# Substitutions in a helical minibinder against flagellar FliJ

The target was FliJ from Alphaproteobacteria, a helical protein of the flagellar export apparatus. The site ran along its helices, a strip of largely hydrophobic side chains bordered by charged ones.

Target sequence: MKKNKYDTFLVLKKVKKNKLLHNLSTLNIEKNKVQLVRETLNEMIDSTDLNKVGESYGLDLKVNANFRQSLMNKLEISSNRAAHLQNEINYNLSEIGKIDKQKQKIREKKKLTDLKKEKLLDMKKDNYIRPKNQVPF

Starting 70-residue minibinder: SDIIIKLYKIAYKIAQKLKKKIKKLKKKIKKSGSDSEDDKELIEVFSELLEDVLQAMRALYAIYIAQARS

Predicted structure:
Amino acid sequence: MKKNKYDTFLVLKKVKKNKLLHNLSTLNIEKNKVQLVRETLNEMIDSTDLNKVGESYGLDLKVNANFRQSLMNKLEISSNRAAHLQNEINYNLSEIGKIDKQKQKIREKKKLTDLKKEKLLDMKKDNYIRPKNQVPF
Amino acid sequence: SDIIIKLYKIAYKIAQKLKKKIKKLKKKIKKSGSDSEDDKELIEVFSELLEDVLQAMRALYAIYIAQARS
Repeated sequence: MKKNKYDTFLVLKKVKKNKLLHNLSTLNIEKNKVQLVRETLNEMIDSTDLNKVGESYGLDLKVNANFRQSLMNKLEISSNRAAHLQNEINYNLSEIGKIDKQKQKIREKKKLTDLKKEKLLDMKKDNYIRPKNQVPF
Repeated sequence: SDIIIKLYKIAYKIAQKLKKKIKKLKKKIKKSGSDSEDDKELIEVFSELLEDVLQAMRALYAIYIAQARS
């Protein structure tokens, strides 16, 4: 029962990747929440666009304009938050990609080490068996 | 005055949509329990927006009444 050092490295990379996957799940949930808020704000902004209905200017339009400005301010904040979350998501994806490449390199080194160990064992078996299979004369 | 009524109806429709979103989230919290923190945050956001809409409706009503008295 010998645990190869490369098996230990693969376990450590798996743990790190699982943490990044958890972070990604949390970020995607937050992004979906922000996008729902943004969609709602866009609906409200579109519904209050009196220019689309050919309305003239008046005192009551000032109340609508102030309300729309408040919505546009909230939309800007939400949009900046969504962009930031996307950047964090992209970073986690990049780190996962790096871990997958590192795991592949470790697996290649393990495969080479395992092949060397298998060849050594085969040589020991051949030396123990071969003299019996040969005819001395 | 027709513009004020139109704006009030738009605000009313928006308020009803926000109330429905809040109602759905509250119902979801009752069903799911411990996974409710994200839904509670959404309720807070939509409730703030609803209050903004209600304030706009009150302002429009005040203008309508002022115009009717003059």

In the starting model, the binder's second helix made most of the interface. Its L42, V45, F46 and L49 covered the target from K33 to M44, while its V53, A56, A59, L60 and I63 met target F67 or V63. The first helix lay alongside, contributing residues such as L7, I10 and I14.

All structures were computed, and whether binding rose or fell was a prediction never checked by experiment. Each mutant was made from, and compared with, the working design, the best sequence up to that point.

## D35Q, E37K, L54Q and A56G

The combination of D35Q, E37K, L54Q and A56G was predicted to weaken binding greatly. Of these positions, only A56 had made steady contact, against target F67, and the mutant could not be placed reliably. Glycine removes that methyl group and tends to loosen helices, although L54Q could also have disturbed the binder's own packing.

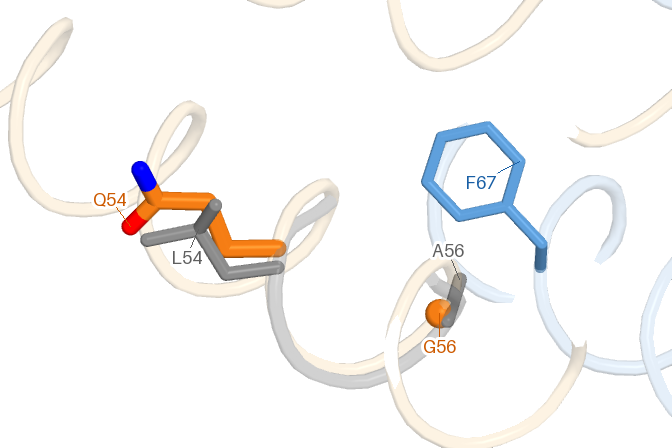
Binder A56G and L54Q are shown with target F67, with old side chains in gray, new ones in orange and the target in blue. Here and below, any dashes link polar atoms that lie close in one sampled model; the text counts only contacts that most of the models share.

## L7A, K21R, V45E and V53A

With L7A, K21R, V45E and V53A, the binder was predicted to bind more weakly. Binder L7 had rested on target L50, D60 and N64, and binder K21, V45 and V53 on target T40, V37 and F67, respectively. No dependable complex emerged, but shrinking hydrophobic side chains and putting a carboxylate against a valine were plausible costs.

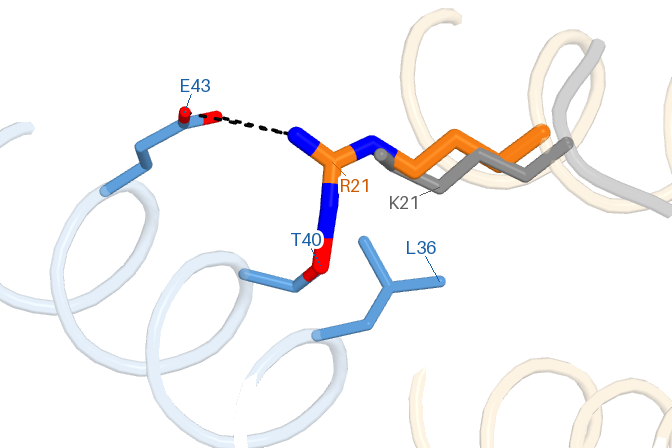
Binder K21R is shown with target L36, T40 and E43.

## I10L and I14L

Together, I10L and I14L were expected to hurt binding. Both isoleucines had touched target S47, and I14 also reached target M44. Leucine keeps the size and hydrophobicity while moving the branch point, and with the mutant's placement uncertain, the contacts did not explain the loss.

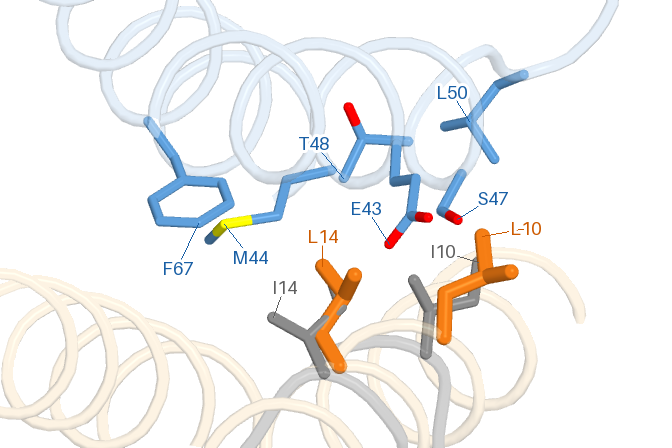
Binder I10L and I14L appear with target residues including M44, S47 and F67.

## K6R, L7Y, L49P and I63L

The mutant carrying K6R, L7Y, L49P and I63L was predicted to bind far more weakly, and it had no well-defined position on the target. Proline was the obvious suspect, since it interrupts helical hydrogen bonding and replaced a leucine seated against target L41, M44 and K74. Binder L7 and I63 had also been at the interface, so the blame could have been shared.

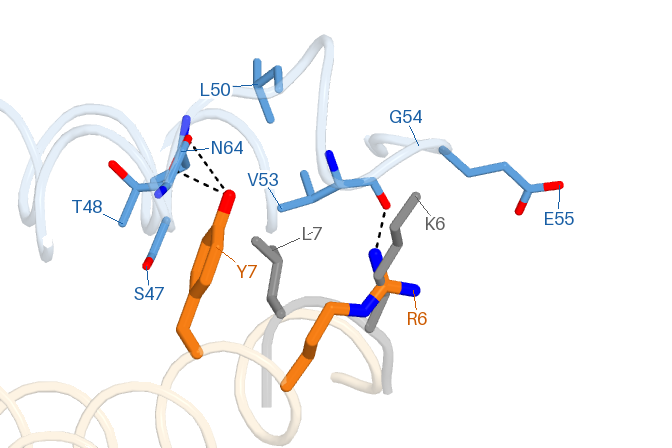
Binder L7Y and K6R are drawn with target residues including L50, V53 and N64.

## L7Y and F46S

Pairing L7Y with F46S was predicted to impair binding severely. The ring of binder F46 had covered target L36, V37 and T40, a surface serine is too small and polar to fill. Tyrosine may also have fitted poorly near target L50 and N64, but there was no trustworthy complex to inspect.

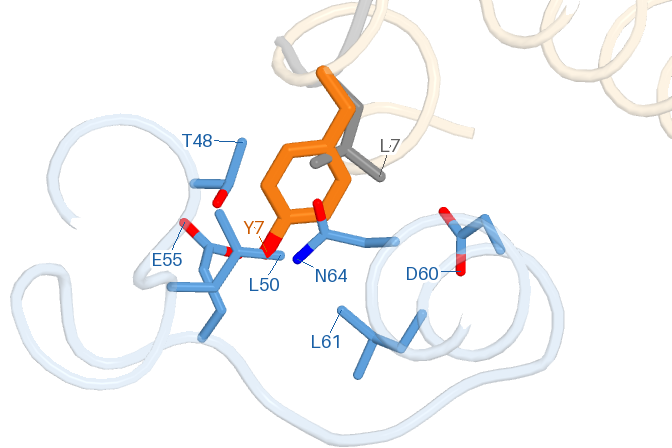
Binder L7Y, overlaid on the earlier design's pose, is shown with target residues including L50, D60 and N64.

## D39H and A59Q

D39H and A59Q were predicted to improve binding, and this mutant replaced the starting sequence as the working design. Binder position 39 made no steady contact before or after, while Q59 lay against target V63 as alanine had. The longer side chain may have covered that valine better, or losing an aspartate may have eased repulsion in an acidic stretch of the binder. The contacts did not settle it.

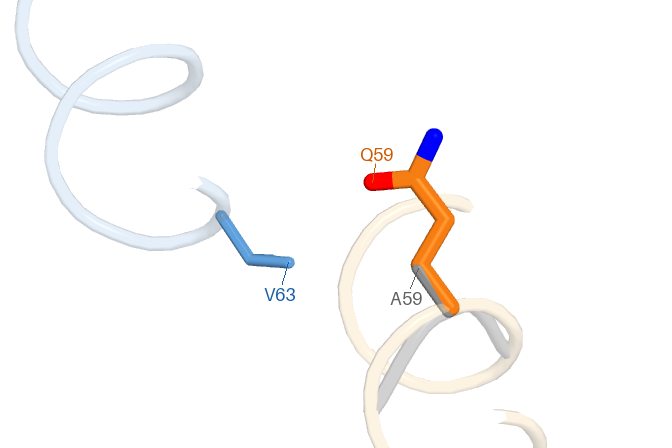
Binder A59Q is shown beside target V63.

## E41D and D52E

Predicted binding was essentially unchanged by E41D and D52E, which were not kept. Binder D41 retained the salt bridge to target K33 and stayed near the like charge of target E30. Binder E52 kept the bridge to target K74 and added a hydrogen bond to target S70. Charge seemed to matter more than length at these positions.

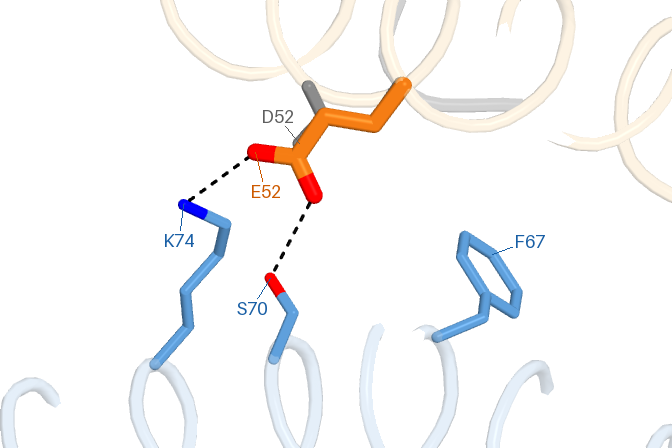
Binder D52E appears with target F67, S70 and K74.

## I3V, K6Q, L42I and D52E

As a group, I3V, K6Q, L42I and D52E were predicted to diminish binding. Binder I3 had leaned on target Y57, whereas valine only grazed target D60 and L61. Binder position 6 remained out of steady contact, I42 stayed on target K33, and E52 again reached target S70 and K74. Poorer packing at position 3 may have contributed, and new salt bridges from binder K17 and E48 to target E43 and K74 did not compensate.

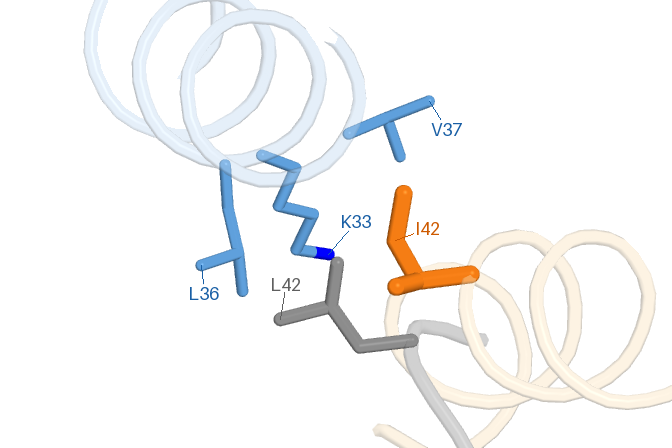
Binder L42I is drawn with target K33, L36 and V37.

## L18M and V53Y

Introducing L18M and V53Y was expected to hurt binding badly. Binder V53 had sat against target F67, while binder L18 only brushed target T40 and M44. The mutant found no convincing binding mode, possibly because tyrosine was too bulky for the space beside the target's ring.

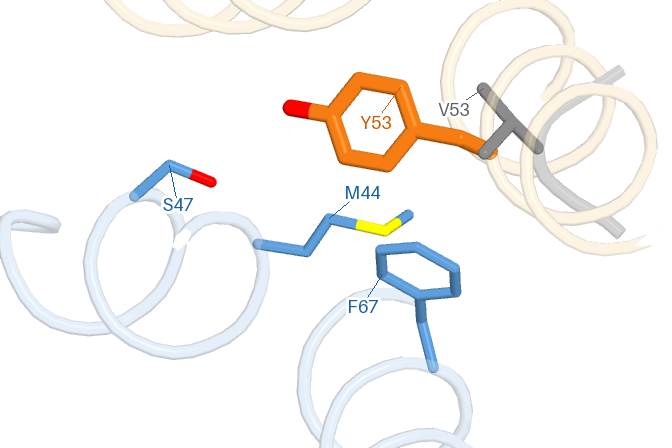
Binder V53Y is shown with target M44, S47 and F67.

## I10Y, L49F, A56D and L60W

With I10Y, L49F, A56D and L60W, the design was predicted to bind much more weakly. The original residues had met target S47, the patch around M44, F67 and V63, respectively. The new arrangement was unresolved, but the aromatics probably crowded the interface, and aspartate would be a poor partner for a phenyl ring.

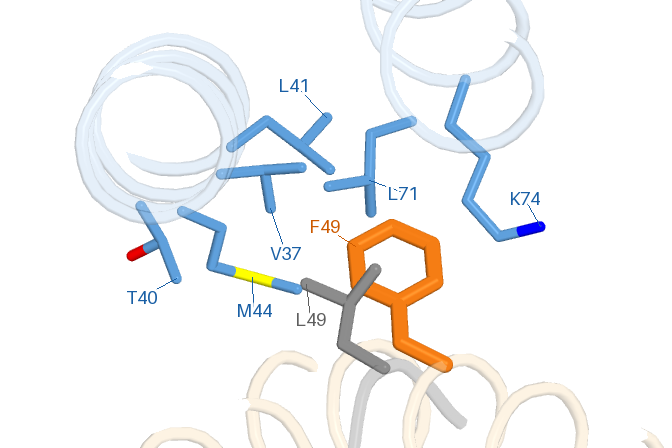
Binder L49F appears among target residues including L41, M44 and K74.

## I4V and Q67R

I4V and Q67R were predicted to strengthen binding, and both were carried forward. Binder Q67 had scarcely reached target D60, whereas arginine formed a salt bridge with it. Binder V4 kept the isoleucine's contact with that aspartate, and binder L7 and I63 gained packing against target D60 and L59, respectively. The new charge pair was the likeliest explanation, though it was not tested alone.

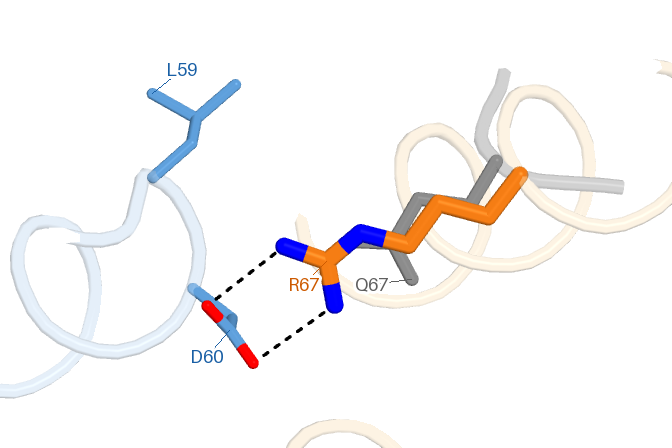
Binder Q67R is shown with target L59 and D60.

## L7H and L18Y

The L7H and L18Y mutant was predicted to bind far more weakly. In the working design, binder L7 lay against target L50, D60 and N64, and binder L18 against target M44. Rigid, more polar rings may have suited these spaces less well than leucine, although the mutant's own contacts could not be established.

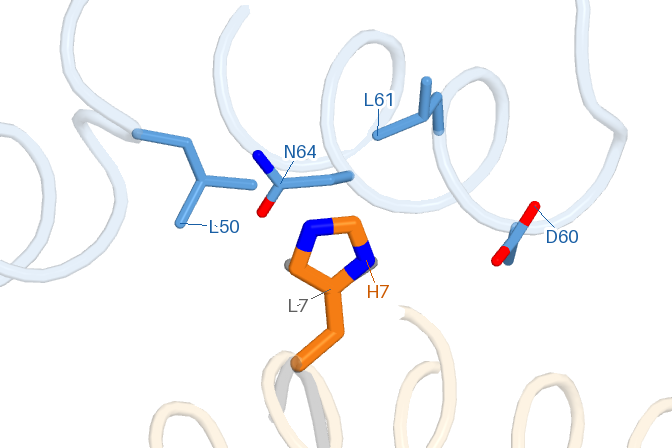
Binder L7H, superimposed on the earlier design's pose, is drawn with target L50, D60, L61 and N64.

## V4K, E41A, L60F and I63L

Combining V4K, E41A, L60F and I63L was predicted to diminish binding sharply. Binder K4 gained a salt bridge to target D60, but A41 lost the one to target K33. Binder F60 kept target V63 and lost target D60, while binder L63 preserved its predecessor's contacts. Elsewhere, binder A56 gained contact with target F67, but binder L7, I14 and L49 each lost some packing, suggesting that the helices had shifted to a poorer fit.

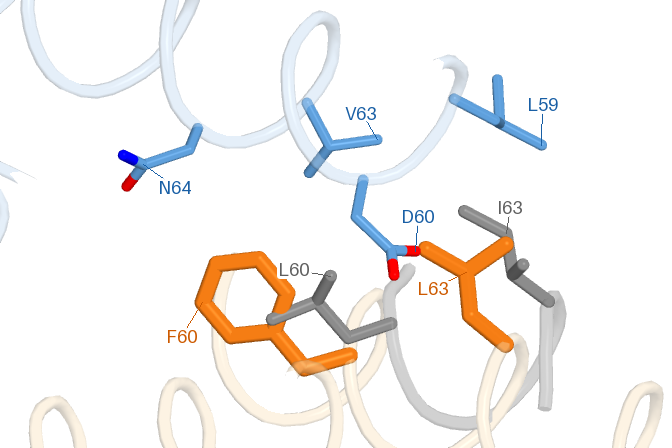
Binder I63L and L60F appear with target L59, D60, V63 and N64.

## F46H and L60R

F46H with L60R was predicted to weaken binding markedly. Histidine hydrogen-bonded to target T40 but gave up the phenylalanine's packing against target L36 and V37. Arginine hydrogen-bonded to target N64 but left target D60 and V63, and binder Q59 also came away from that valine. The polar contacts apparently could not repay the lost hydrophobic burial.

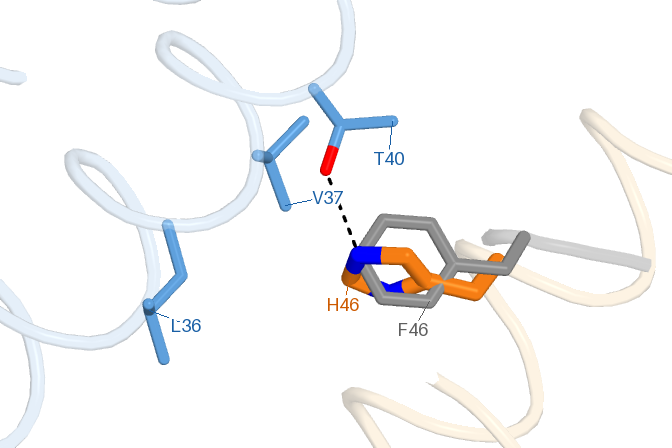
Binder F46H is shown with target L36, V37 and T40.

## A11R and S36K

A11R and S36K were predicted to boost binding and joined the working design. Binder A11 had made no steady contact, but arginine hydrogen-bonded to target N64 and lay against target F67, while binder position 36 still had no steady partner. Other packing shifted both ways. Arginine probably helped because its long stem and polar tip suited an aromatic ring next to an amide, although K36 may have contributed.

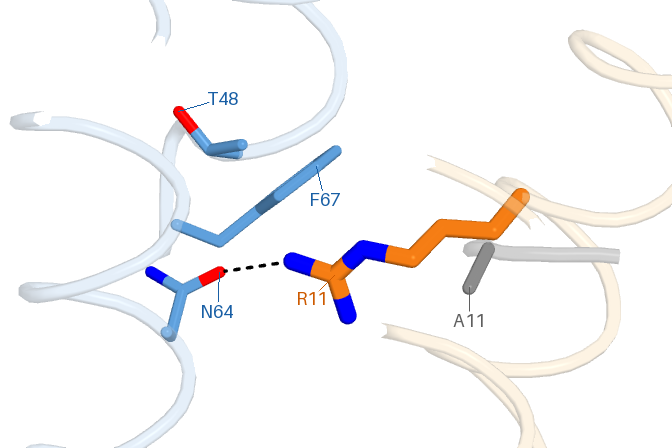
Binder A11R is drawn with target T48, N64 and F67.

## I3Q, I14L, S32G and D35R

The mutant with I3Q, I14L, S32G and D35R was predicted to bind more tightly and was kept. In the binder's loop, R35 reached target I29 where aspartate had made no steady contact, and position 32 remained uninvolved. Binder L14 held target M44 and added target S47, while binder Q3 touched only E55 of the target's V53 to S56 stretch, which isoleucine had covered. The added packing may explain the gain, but I14L had also appeared in a losing mutant, and no substitution could be credited alone.

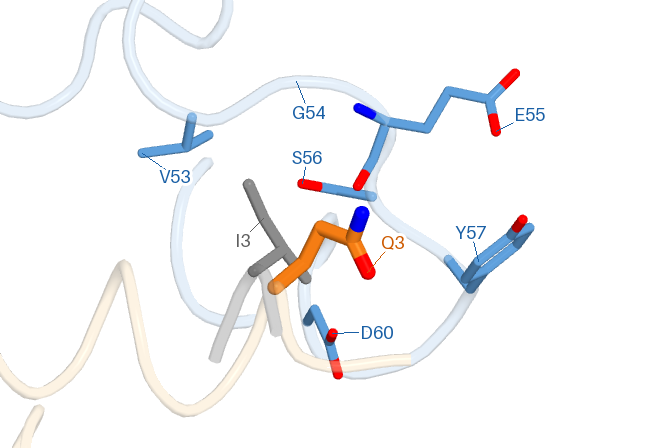
Binder I3Q appears with target residues including V53, E55 and Y57.

## The resulting design

The best design carried I3Q, I4V, A11R, I14L, S32G, D35R, S36K, D39H, A59Q and Q67R, and was predicted to bind far more tightly than the start, through a well-defined modelled interface.

Final sequence: SDQVIKLYKIRYKLAQKLKKKIKKLKKKIKKGGSRKEDHKELIEVFSELLEDVLQAMRQLYAIYIARARS

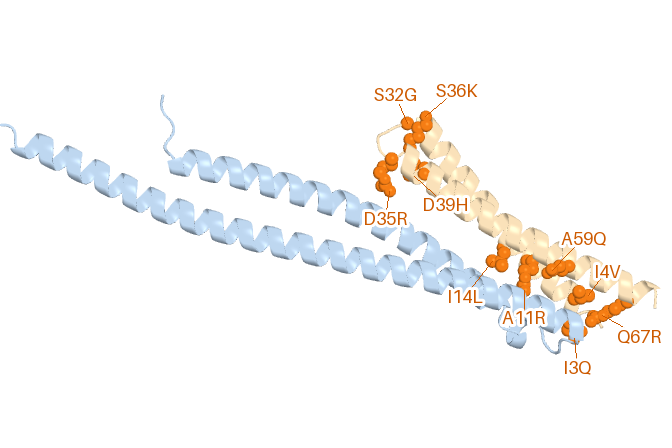
The whole final complex is shown with the target in pale blue, the binder in pale orange and the side chains that differ from the start as orange spheres.

## What FliJ wanted from a binder

The predictions favored keeping the hydrophobic face of the binder's second helix: V45 and F46 over the patch around target V37, L49 against target L41 and M44, compact V53 and A56 beside target F67, and L60 and I63 at target V63. Aliphatic residues at binder positions 7, 10, 14 and 18 supported it.

Around that core, they favored complementary charges, with acids at binder positions 38 and 41 for target K33, acids at 48 and 52 for target K74, and a lysine at 17 for target E43. Predicted gains accompanied long side chains at underused positions, notably arginines at 67 for target D60, at 11 for target N64 and F67, and at 35 for target I29.

The predictions disfavored mutants that put larger rings or polar groups into the hydrophobic core, shrank its side chains, or placed proline or glycine in the second helix. Because substitutions always came in groups, these broad patterns were better supported than the verdict on any single residue.